# Side-chain replacements in a minibinder for a Perkinsus glutaredoxin domain

The target is a glutaredoxin domain-containing protein from Perkinsus.

Target sequence: MSLFPSDTDDEMKALKGASLDEVITARDCVIFSTPACGWCIKAKRFLTEDLMVRCNFYSLHDSPLLARDLINKTGMRTVPNIYIKGRHVGGYDELQKIYRKCRSGDPVDTDQPICDFMARGHDAVLKASE

Starting binder sequence: DNNIVEIVFAENNGKGADLHIISINPKKTSKEEIKKIIKYLYEKYKEQGASEELIIKMLKELIDKLLQ

Computed backbone of the complex, before any changes:
Amino acid sequence: MSLFPSDTDDEMKALKGASLDEVITARDCVIFSTPACGWCIKAKRFLTEDLMVRCNFYSLHDSPLLARDLINKTGMRTVPNIYIKGRHVGGYDELQKIYRKCRSGDPVDTDQPICDFMARGHDAVLKASE
Amino acid sequence: DNNIVEIVFAENNGKGADLHIISINPKKTSKEEIKKIIKYLYEKYKEQGASEELIIKMLKELIDKLLQ
């Protein structure tokens, strides 16, 4: 059991040492985090508890080279830093904004894979009730 | 250079945490300067409300890398 609530999830530990692009594409949902990051935990709870989808932490604490690559690629120097379906979402506020657009039926075409992912949990529950 | 030790320090900013990459070259940084950096990080983590256990674990990892 990890002493750091927002440290790297067990499923992601095999990716330590992998390139940034490998980490981004290994899972459908990745939250780049650091240990004890409260807003990282809030983002993961929103996705996993409210939306019932799987999402994985990858902690930057011990991965400074990957952190540099992430900052250079995204222009963001903050966590949480979120990728869904290989697409850059951003932080907590950006996650909420995209979710609202998905729900309102007004997402841009490039966000549709993110919207589809975020709808999976409720879609699975609906199918199970048939 | 292959002697540089780096860690990622995260500083809370109200909606997340700002990432700082802290780089130490032990061949160019005296023991006294290293002690000052460790004390600074301890105090910054404490100000942010990190538990003593978390601070000690993170700082121990850094110190171990610097002694290799």
């Amino acid at each position: 059991m990890s002493l750091f609530p927002s440290d790297t999830d067990d499923e992601m530990k095999a990716l330590k040492g992998a390139s940034l692009d490998e980490v981004i594409t290994a899972r459908d949902c990745v939250i780049f985090s650091t240990p004890a990051c409260g807003w990282c935990i809030k983002a993961k709870r929103f996705l996993t508890e409210d939306l019932m989808v799987r999402c994985n932490f990858y902690s930057l604490h011990d991965s400074p080279l990957l952190a540099r690559d992430l900052i250079n690629k995204t222009g963001m120097r903050t966590v949480p830093n979120i990728y869904i379906k290989g697409r850059h979402v951003g932080g907590y506020d950006e996650l909420q904004k995209i979710y609202r657009k998905c729900r309102s039926g007004d997402p841009v075409d490039t966000d549709q894979p993110i919207c589809d992912f975020m709808a999976r949990g409720h879609d699975a529950v609906l199918k199970a009730s048939e | 250079d292959n002697n540089i030790v780096e860690i990622v320090f995260a500083e809370n900013n109200g909606k997340g945490a700002d990432l700082h990459i802290i780089s130490i070259n032990p061949k160019k940084t005296s023991k006294e300067e290293i002690k000052k950096i460790i004390k600074y990080l301890y105090e910054k983590y404490k100000e942010q409300g990190a538990s003593e256990e978390l601070i000690i674990k993170m700082l121990k990892e850094l110190i171990d890398k610097l002694l290799q």

All structures and binding effects described here are predicted by computation, and none is an experimental measurement.

## A10G

A10G, in the binder's first strand, is predicted to be beneficial. The alanine methyl group rests against target T34, whereas glycine only grazes that residue. Since less contact gives a better result, the methyl may crowd the strand against the target, or the backbone may profit from glycine's flexibility. This candidate becomes the parent, the design on which further replacements are made.

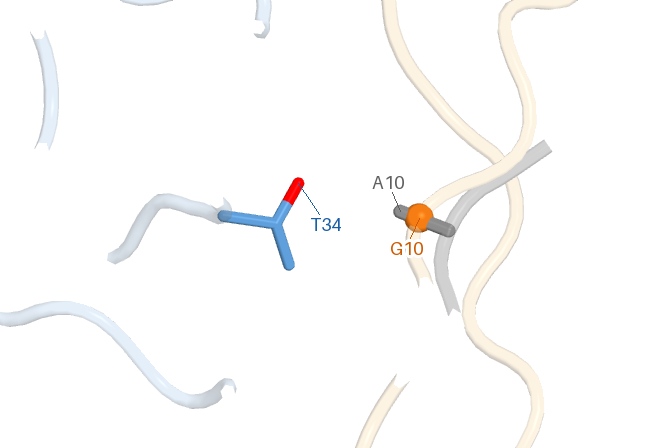
A10G beside target T34, with the old side chain in gray, the new one in orange and target residues in blue. Here and below, any dashes link polar atoms that lie close in one sampled model; some don't hold up in repeat predictions, and the text doesn't count them.

## A17T + E53N

With A17T in the second strand and E53N in the second helix, predicted affinity falls. Threonine keeps the backbone hydrogen bond to target V79 and adds packing against it, while neither residue at binder position 53 makes a lasting contact. A β-branched side chain may fit poorly where the backbones meet, although the two replacements cannot be judged separately. The parent is retained.

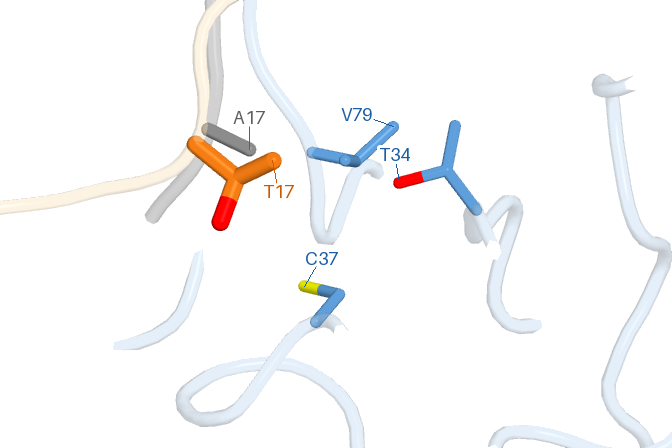
A17T with target T34, C37 and V79.

## L19Y + I21V

The second-strand pair L19Y + I21V is predicted to be deleterious. Binder L19 nestles among target L60, I71, R77, T78 and V79. Tyrosine preserves these contacts, reaches target A67 and forms a hydrogen bond to the backbone of M76. Valine stays against target R68 and also meets P64. The added contacts do not explain the loss; perhaps the rigid ring suits the hollow less well than leucine. Neither replacement is kept.

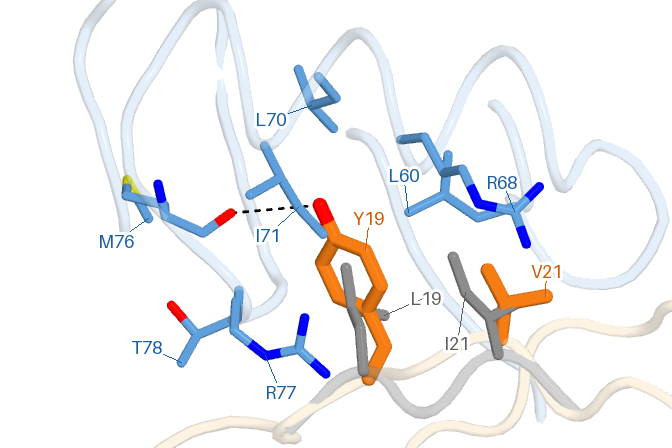
L19Y + I21V among target L60, R68, I71, M76 and R77.

## I7V + I21E

Combining I7V in the first strand with I21E in the second makes predicted affinity fall sharply. V7 lies closer against target H61, and E21 exchanges isoleucine's packing against target R68 for a salt bridge. Arginine offers a nonpolar stem as well as a charge, and an exposed ion pair may not repay the cost of uncovering that stem. I7V could also contribute, and both are discarded.

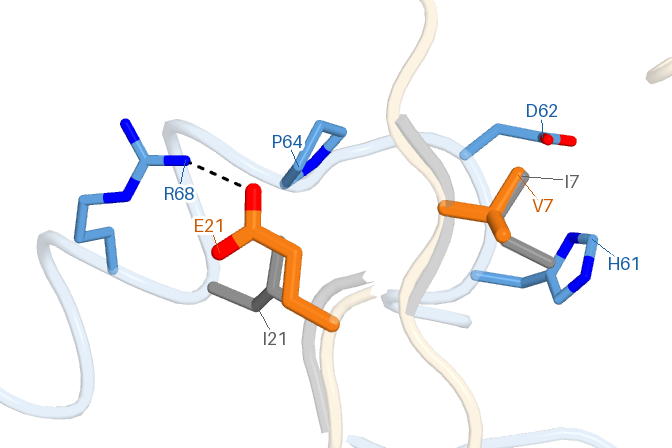
I7V + I21E with target H61, D62, P64 and R68.

## D18E

Lengthening a second-strand side chain by D18E is predicted to be neutral. Both acids only brush target R77 and T78, and neighboring binder L19 loses its contact with T78. The extra methylene brings no firm interaction in this candidate, so the parent stands.

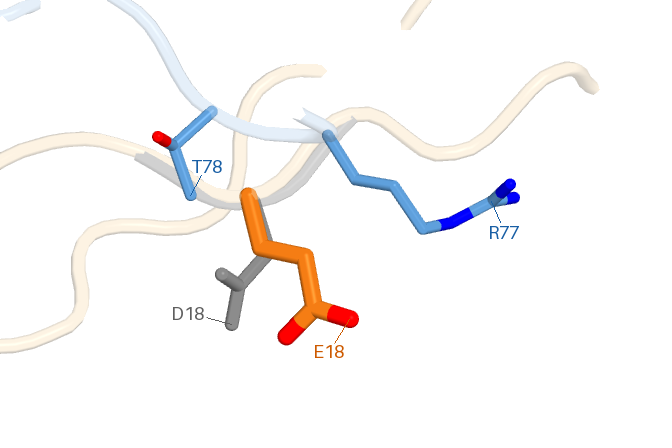
D18E beside target R77 and T78.

## G10L + D18N

G10L + D18N, one replacement in each of the two strands, is predicted to be strongly deleterious. The binder cannot be placed reliably on the target, so its new contacts are unknown. Leucine plausibly overfills the space by target T34, where even alanine is disfavored, but removing the charge near target R77 may matter too. The candidate is dropped.

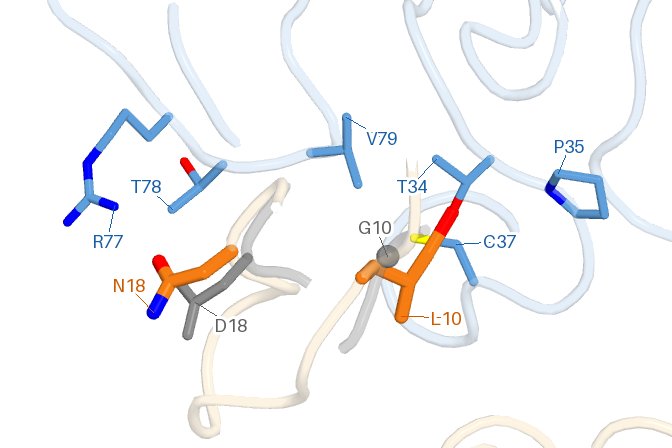
G10L + D18N with target T34, P35, C37, R77, T78 and V79.

## E53Q

Predicted affinity holds about level with E53Q in the second helix. Neither side chain engages the target consistently. Elsewhere, binder V8 meets target A67, binder A17 meets target C37, and binder E61 approaches the like charge of target D62, with no evident net effect. The charge at position 53 appears dispensable in this parent, which remains in place.

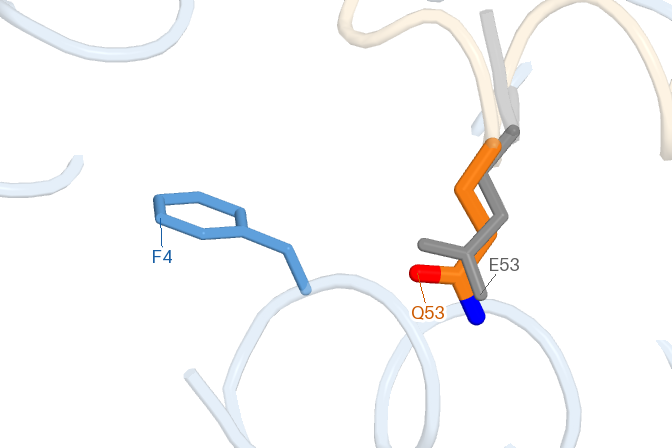
E53Q near target F4.

## I7T + G10A

A large fall in predicted affinity follows I7T + G10A in the first strand. Alanine restores the contact with target T34, undoing the earlier favorable replacement, while threonine, like isoleucine, only skims target H61. The size of the fall suggests an additional cost from I7T, possibly in the binder's own hydrophobic packing. Neither is adopted.

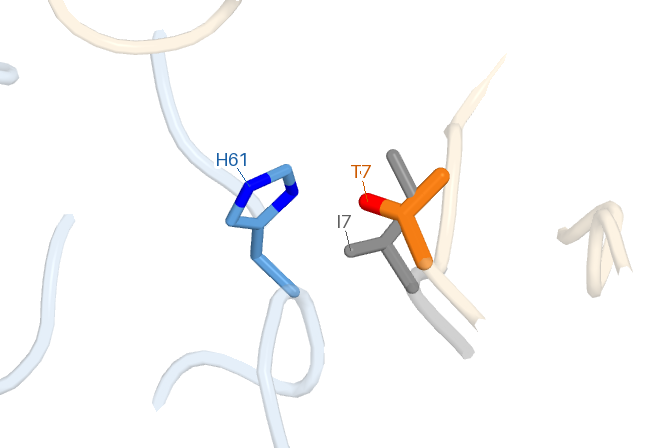
I7T beside target H61.

## G10A + G16Q

Replacing two glycines, through G10A in the first strand and G16Q in the following loop, is predicted to be highly deleterious. G16 lies lightly along target W39, V79 and P80; glutamine instead leans on T78, and binder K15 gains contact with target W39. A10 again presses on target T34 and probably explains part of the loss. The loop may also need a backbone shape that favors glycine. The parent keeps both glycines.

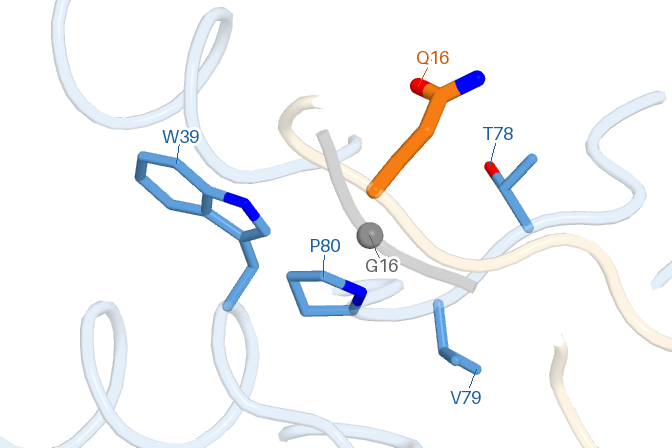
G16Q with target W39, T78, V79 and P80.

## N12Q + A50V

Predicted affinity falls for N12Q in the first strand together with A50V in the loop before the second helix. Both original residues sit at the fringe of target A36. Glutamine now forms a hydrogen bond to its backbone, valine rests against it, and binder K15 meets target W39. These gains leave the decline unexplained, and the pair is set aside.

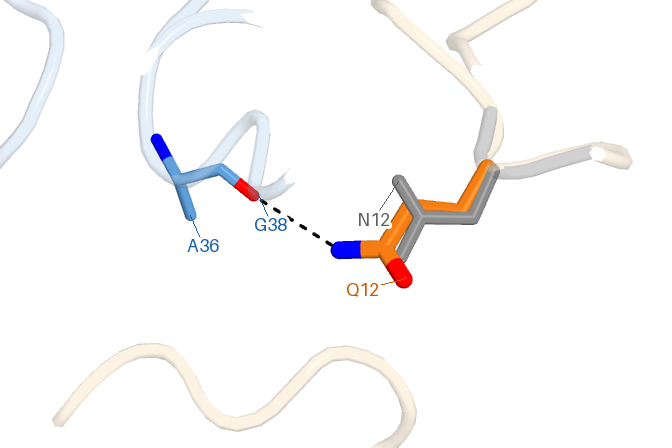
N12Q near target A36 and G38.

## G14K + E53Q

The loop replacement G14K, joined by E53Q in the second helix, is predicted to be neutral. Lysine retains the hydrogen bond to target W39, which uses the binder's backbone and so needs no particular side chain. Q53 remains unengaged, and binder N12 gains a hydrogen bond to the backbone of target A36. As E53Q is neutral alone, position 14 appears to tolerate lysine. The parent is unchanged.

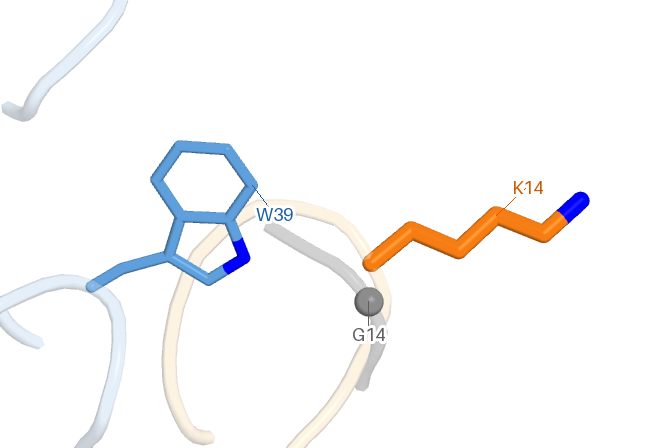
G14K beside target W39.

## E61D

E61D, in the second helix, leaves predicted affinity essentially unchanged. Although binder E61 forms a hydrogen bond to target H61 in the starting design, it has no persistent partner in the parent, and neither does the shorter aspartate. So intermittent a bond probably contributes little. Glutamate stays.

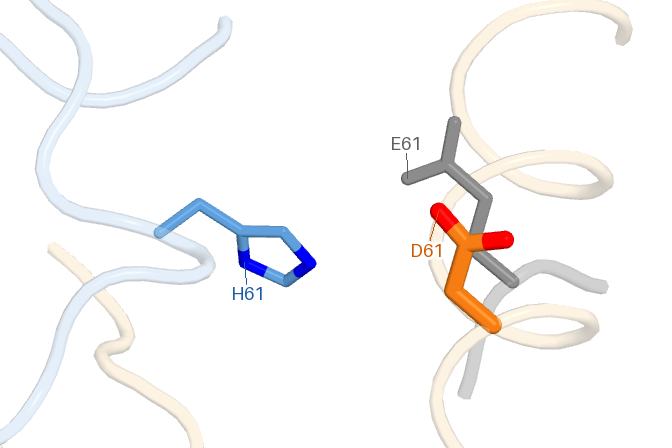
Binder E61D near target H61.

## V8M + E53H

V8M in the first strand, with E53H in the second helix, is predicted to be deleterious. Valine fits against target L60, H61 and P64 while its backbone pairs with that of H61. Methionine retains these interactions and extends to target A67; histidine finds no regular partner. The contacts show no obvious defect, but valine favors strand geometry and has less flexibility to lose on binding. E53H may share the blame, and neither is carried forward.

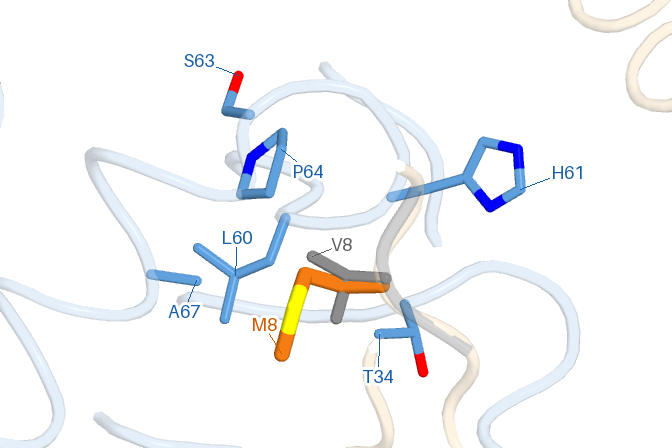
V8M among target L60, H61, P64 and A67.

## A17M + K57E

When A17M in the second strand accompanies K57E in the second helix, predicted affinity falls. Methionine keeps the backbone bond to target V79 and adds packing with C37 and V79. The charge reversal removes binder K57's salt bridge to target D7, leaving glutamate against target F4. Either the lost ion pair or the bulk at position 17 could be responsible. The parent is retained.

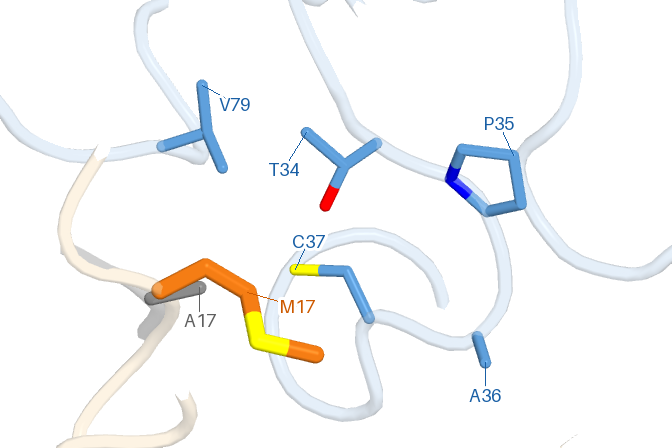
A17M with target T34, P35, A36, C37 and V79.

## D18E + M58I

Pairing D18E in the second strand with M58I in the second helix makes predicted affinity rise. E18 now forms a salt bridge with target R77, while binder L19 loses contact with T78. Isoleucine occupies methionine's place against target P35 and H61. Because D18E alone is neutral, M58I is the likelier contributor, perhaps by filling the space with a less flexible group, though the two may cooperate. This candidate becomes the parent.

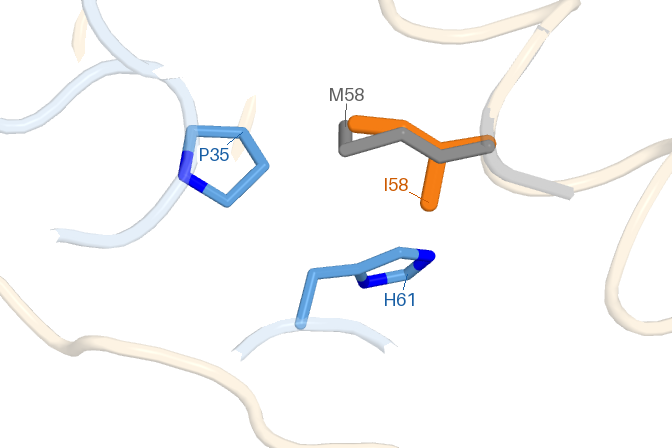
M58I with target P35 and H61.

## A17S

A17S, in the second strand, is predicted to be neutral. The backbone hydrogen bond to target V79 persists, and the hydroxyl adds no contact. Together with the threonine and methionine candidates, each of which carries another replacement, this tentatively suggests a preference for small residues here. Alanine is kept.

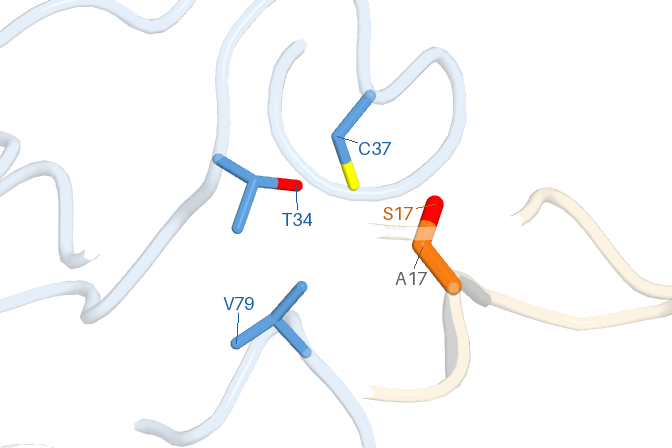
A17S beside target T34, C37 and V79.

## Y45N + S51W

Predicted affinity drops steeply with Y45N in the first helix and S51W in the following loop. Tyrosine's glancing contacts with target P35 and H61 vanish, as does serine's with target L3. Farther away, binder V8 loses its backbone pairing with target H61, binder L54 leaves target F4, and binder I58 leaves target P35. New contacts, including a hydrogen bond from binder S23 to target R68, do not compensate. Such scattered changes suggest a shift in the binder's fold or seating, and the candidate is discarded.

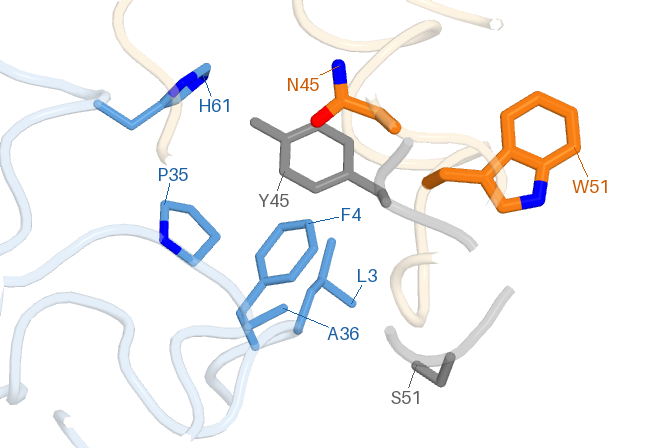
Y45N + S51W with target L3, F4, P35, A36 and H61.

## E53K + I58M

The second-helix pair E53K + I58M is predicted to be deleterious. In the present parent, E53 lies against target F4. Lysine gives up that contact, and binder L54 also loses F4, although binder K65 gains a salt bridge to target D62. Methionine keeps isoleucine's partners, target P35 and H61. The result fits a preference for isoleucine at position 58, a need to cover F4, or both. The parent stands.

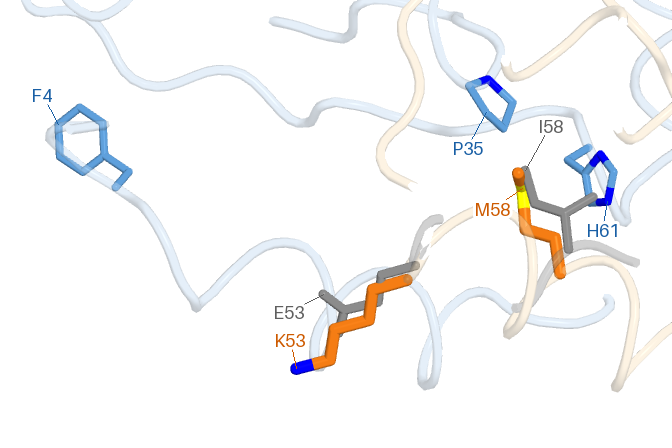
E53K + I58M with target F4, P35 and H61.

## A50M + L54E

A50M in the loop, combined with L54E in the second helix, is predicted to be beneficial. Where alanine scarcely reaches target A36, methionine spans F4, P35 and A36. Glutamate keeps leucine's contact with target F4 but releases P35. Around them, binder Y45 settles against target P35, binder K57 meets target L3, and binder I58 trades target H61 for F4. Fuller coverage of this nonpolar patch is a plausible cause, though neither replacement is tested alone. Both are kept.

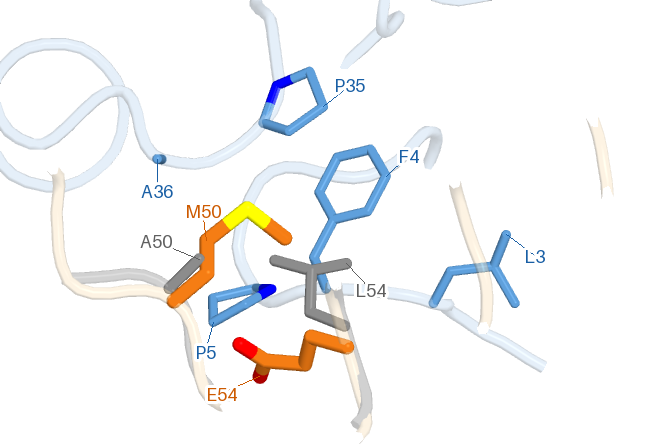
A50M + L54E with target L3, F4, P5, P35 and A36.

## The design carrying A10G + D18E + A50M + L54E + M58I

This last candidate is the best overall. It is predicted to be far better than the starting design, and its interface is modelled with confidence.

Final binder sequence: DNNIVEIVFGENNGKGAELHIISINPKKTSKEEIKKIIKYLYEKYKEQGMSEEEIIKILKELIDKLLQ

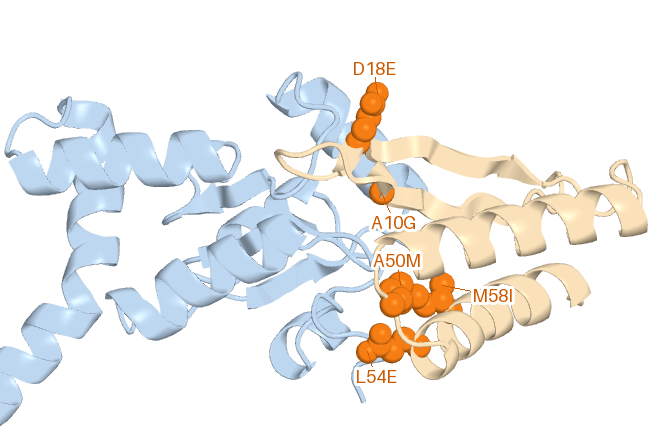
The whole final complex, with the target in pale blue, the binder in pale orange and side chains that differ from the start as orange spheres.

## What the target asks of a binder

The predictions favor strands that combine backbone pairing with aliphatic packing. Binder V8, A17 and L19 bond to the backbones of target H61, V79 and R77, respectively. V8 and L19 also cover the surface around target L60, while binder I21 lies along target R68. Glycine is preferred at binder position 10, and small residues appear to suit positions 16 and 17.

A second nonpolar patch, target F4, P35 and A36, is best served in these models by binder M50 and I58, supported by Y45 and E54. Polar contacts complete the interface: binder E6 pairs with target R68, binder K15 with target D93, and the backbone of binder G14 with target W39. Binder positions 14, 53 and 61 accept lysine, glutamine and aspartate, respectively, without predicted gain.

The predictions discourage extra bulk at binder positions 8, 10, 16, 17 and 19, polar replacements for I7, I21 or Y45, and changes that uncover target F4. Most of these cautions come from paired replacements and remain provisional. Additional contacts alone are a poor guide, since the favored designs keep compact side chains where the backbones meet and use a long hydrophobic one where the loop reaches the F4 patch.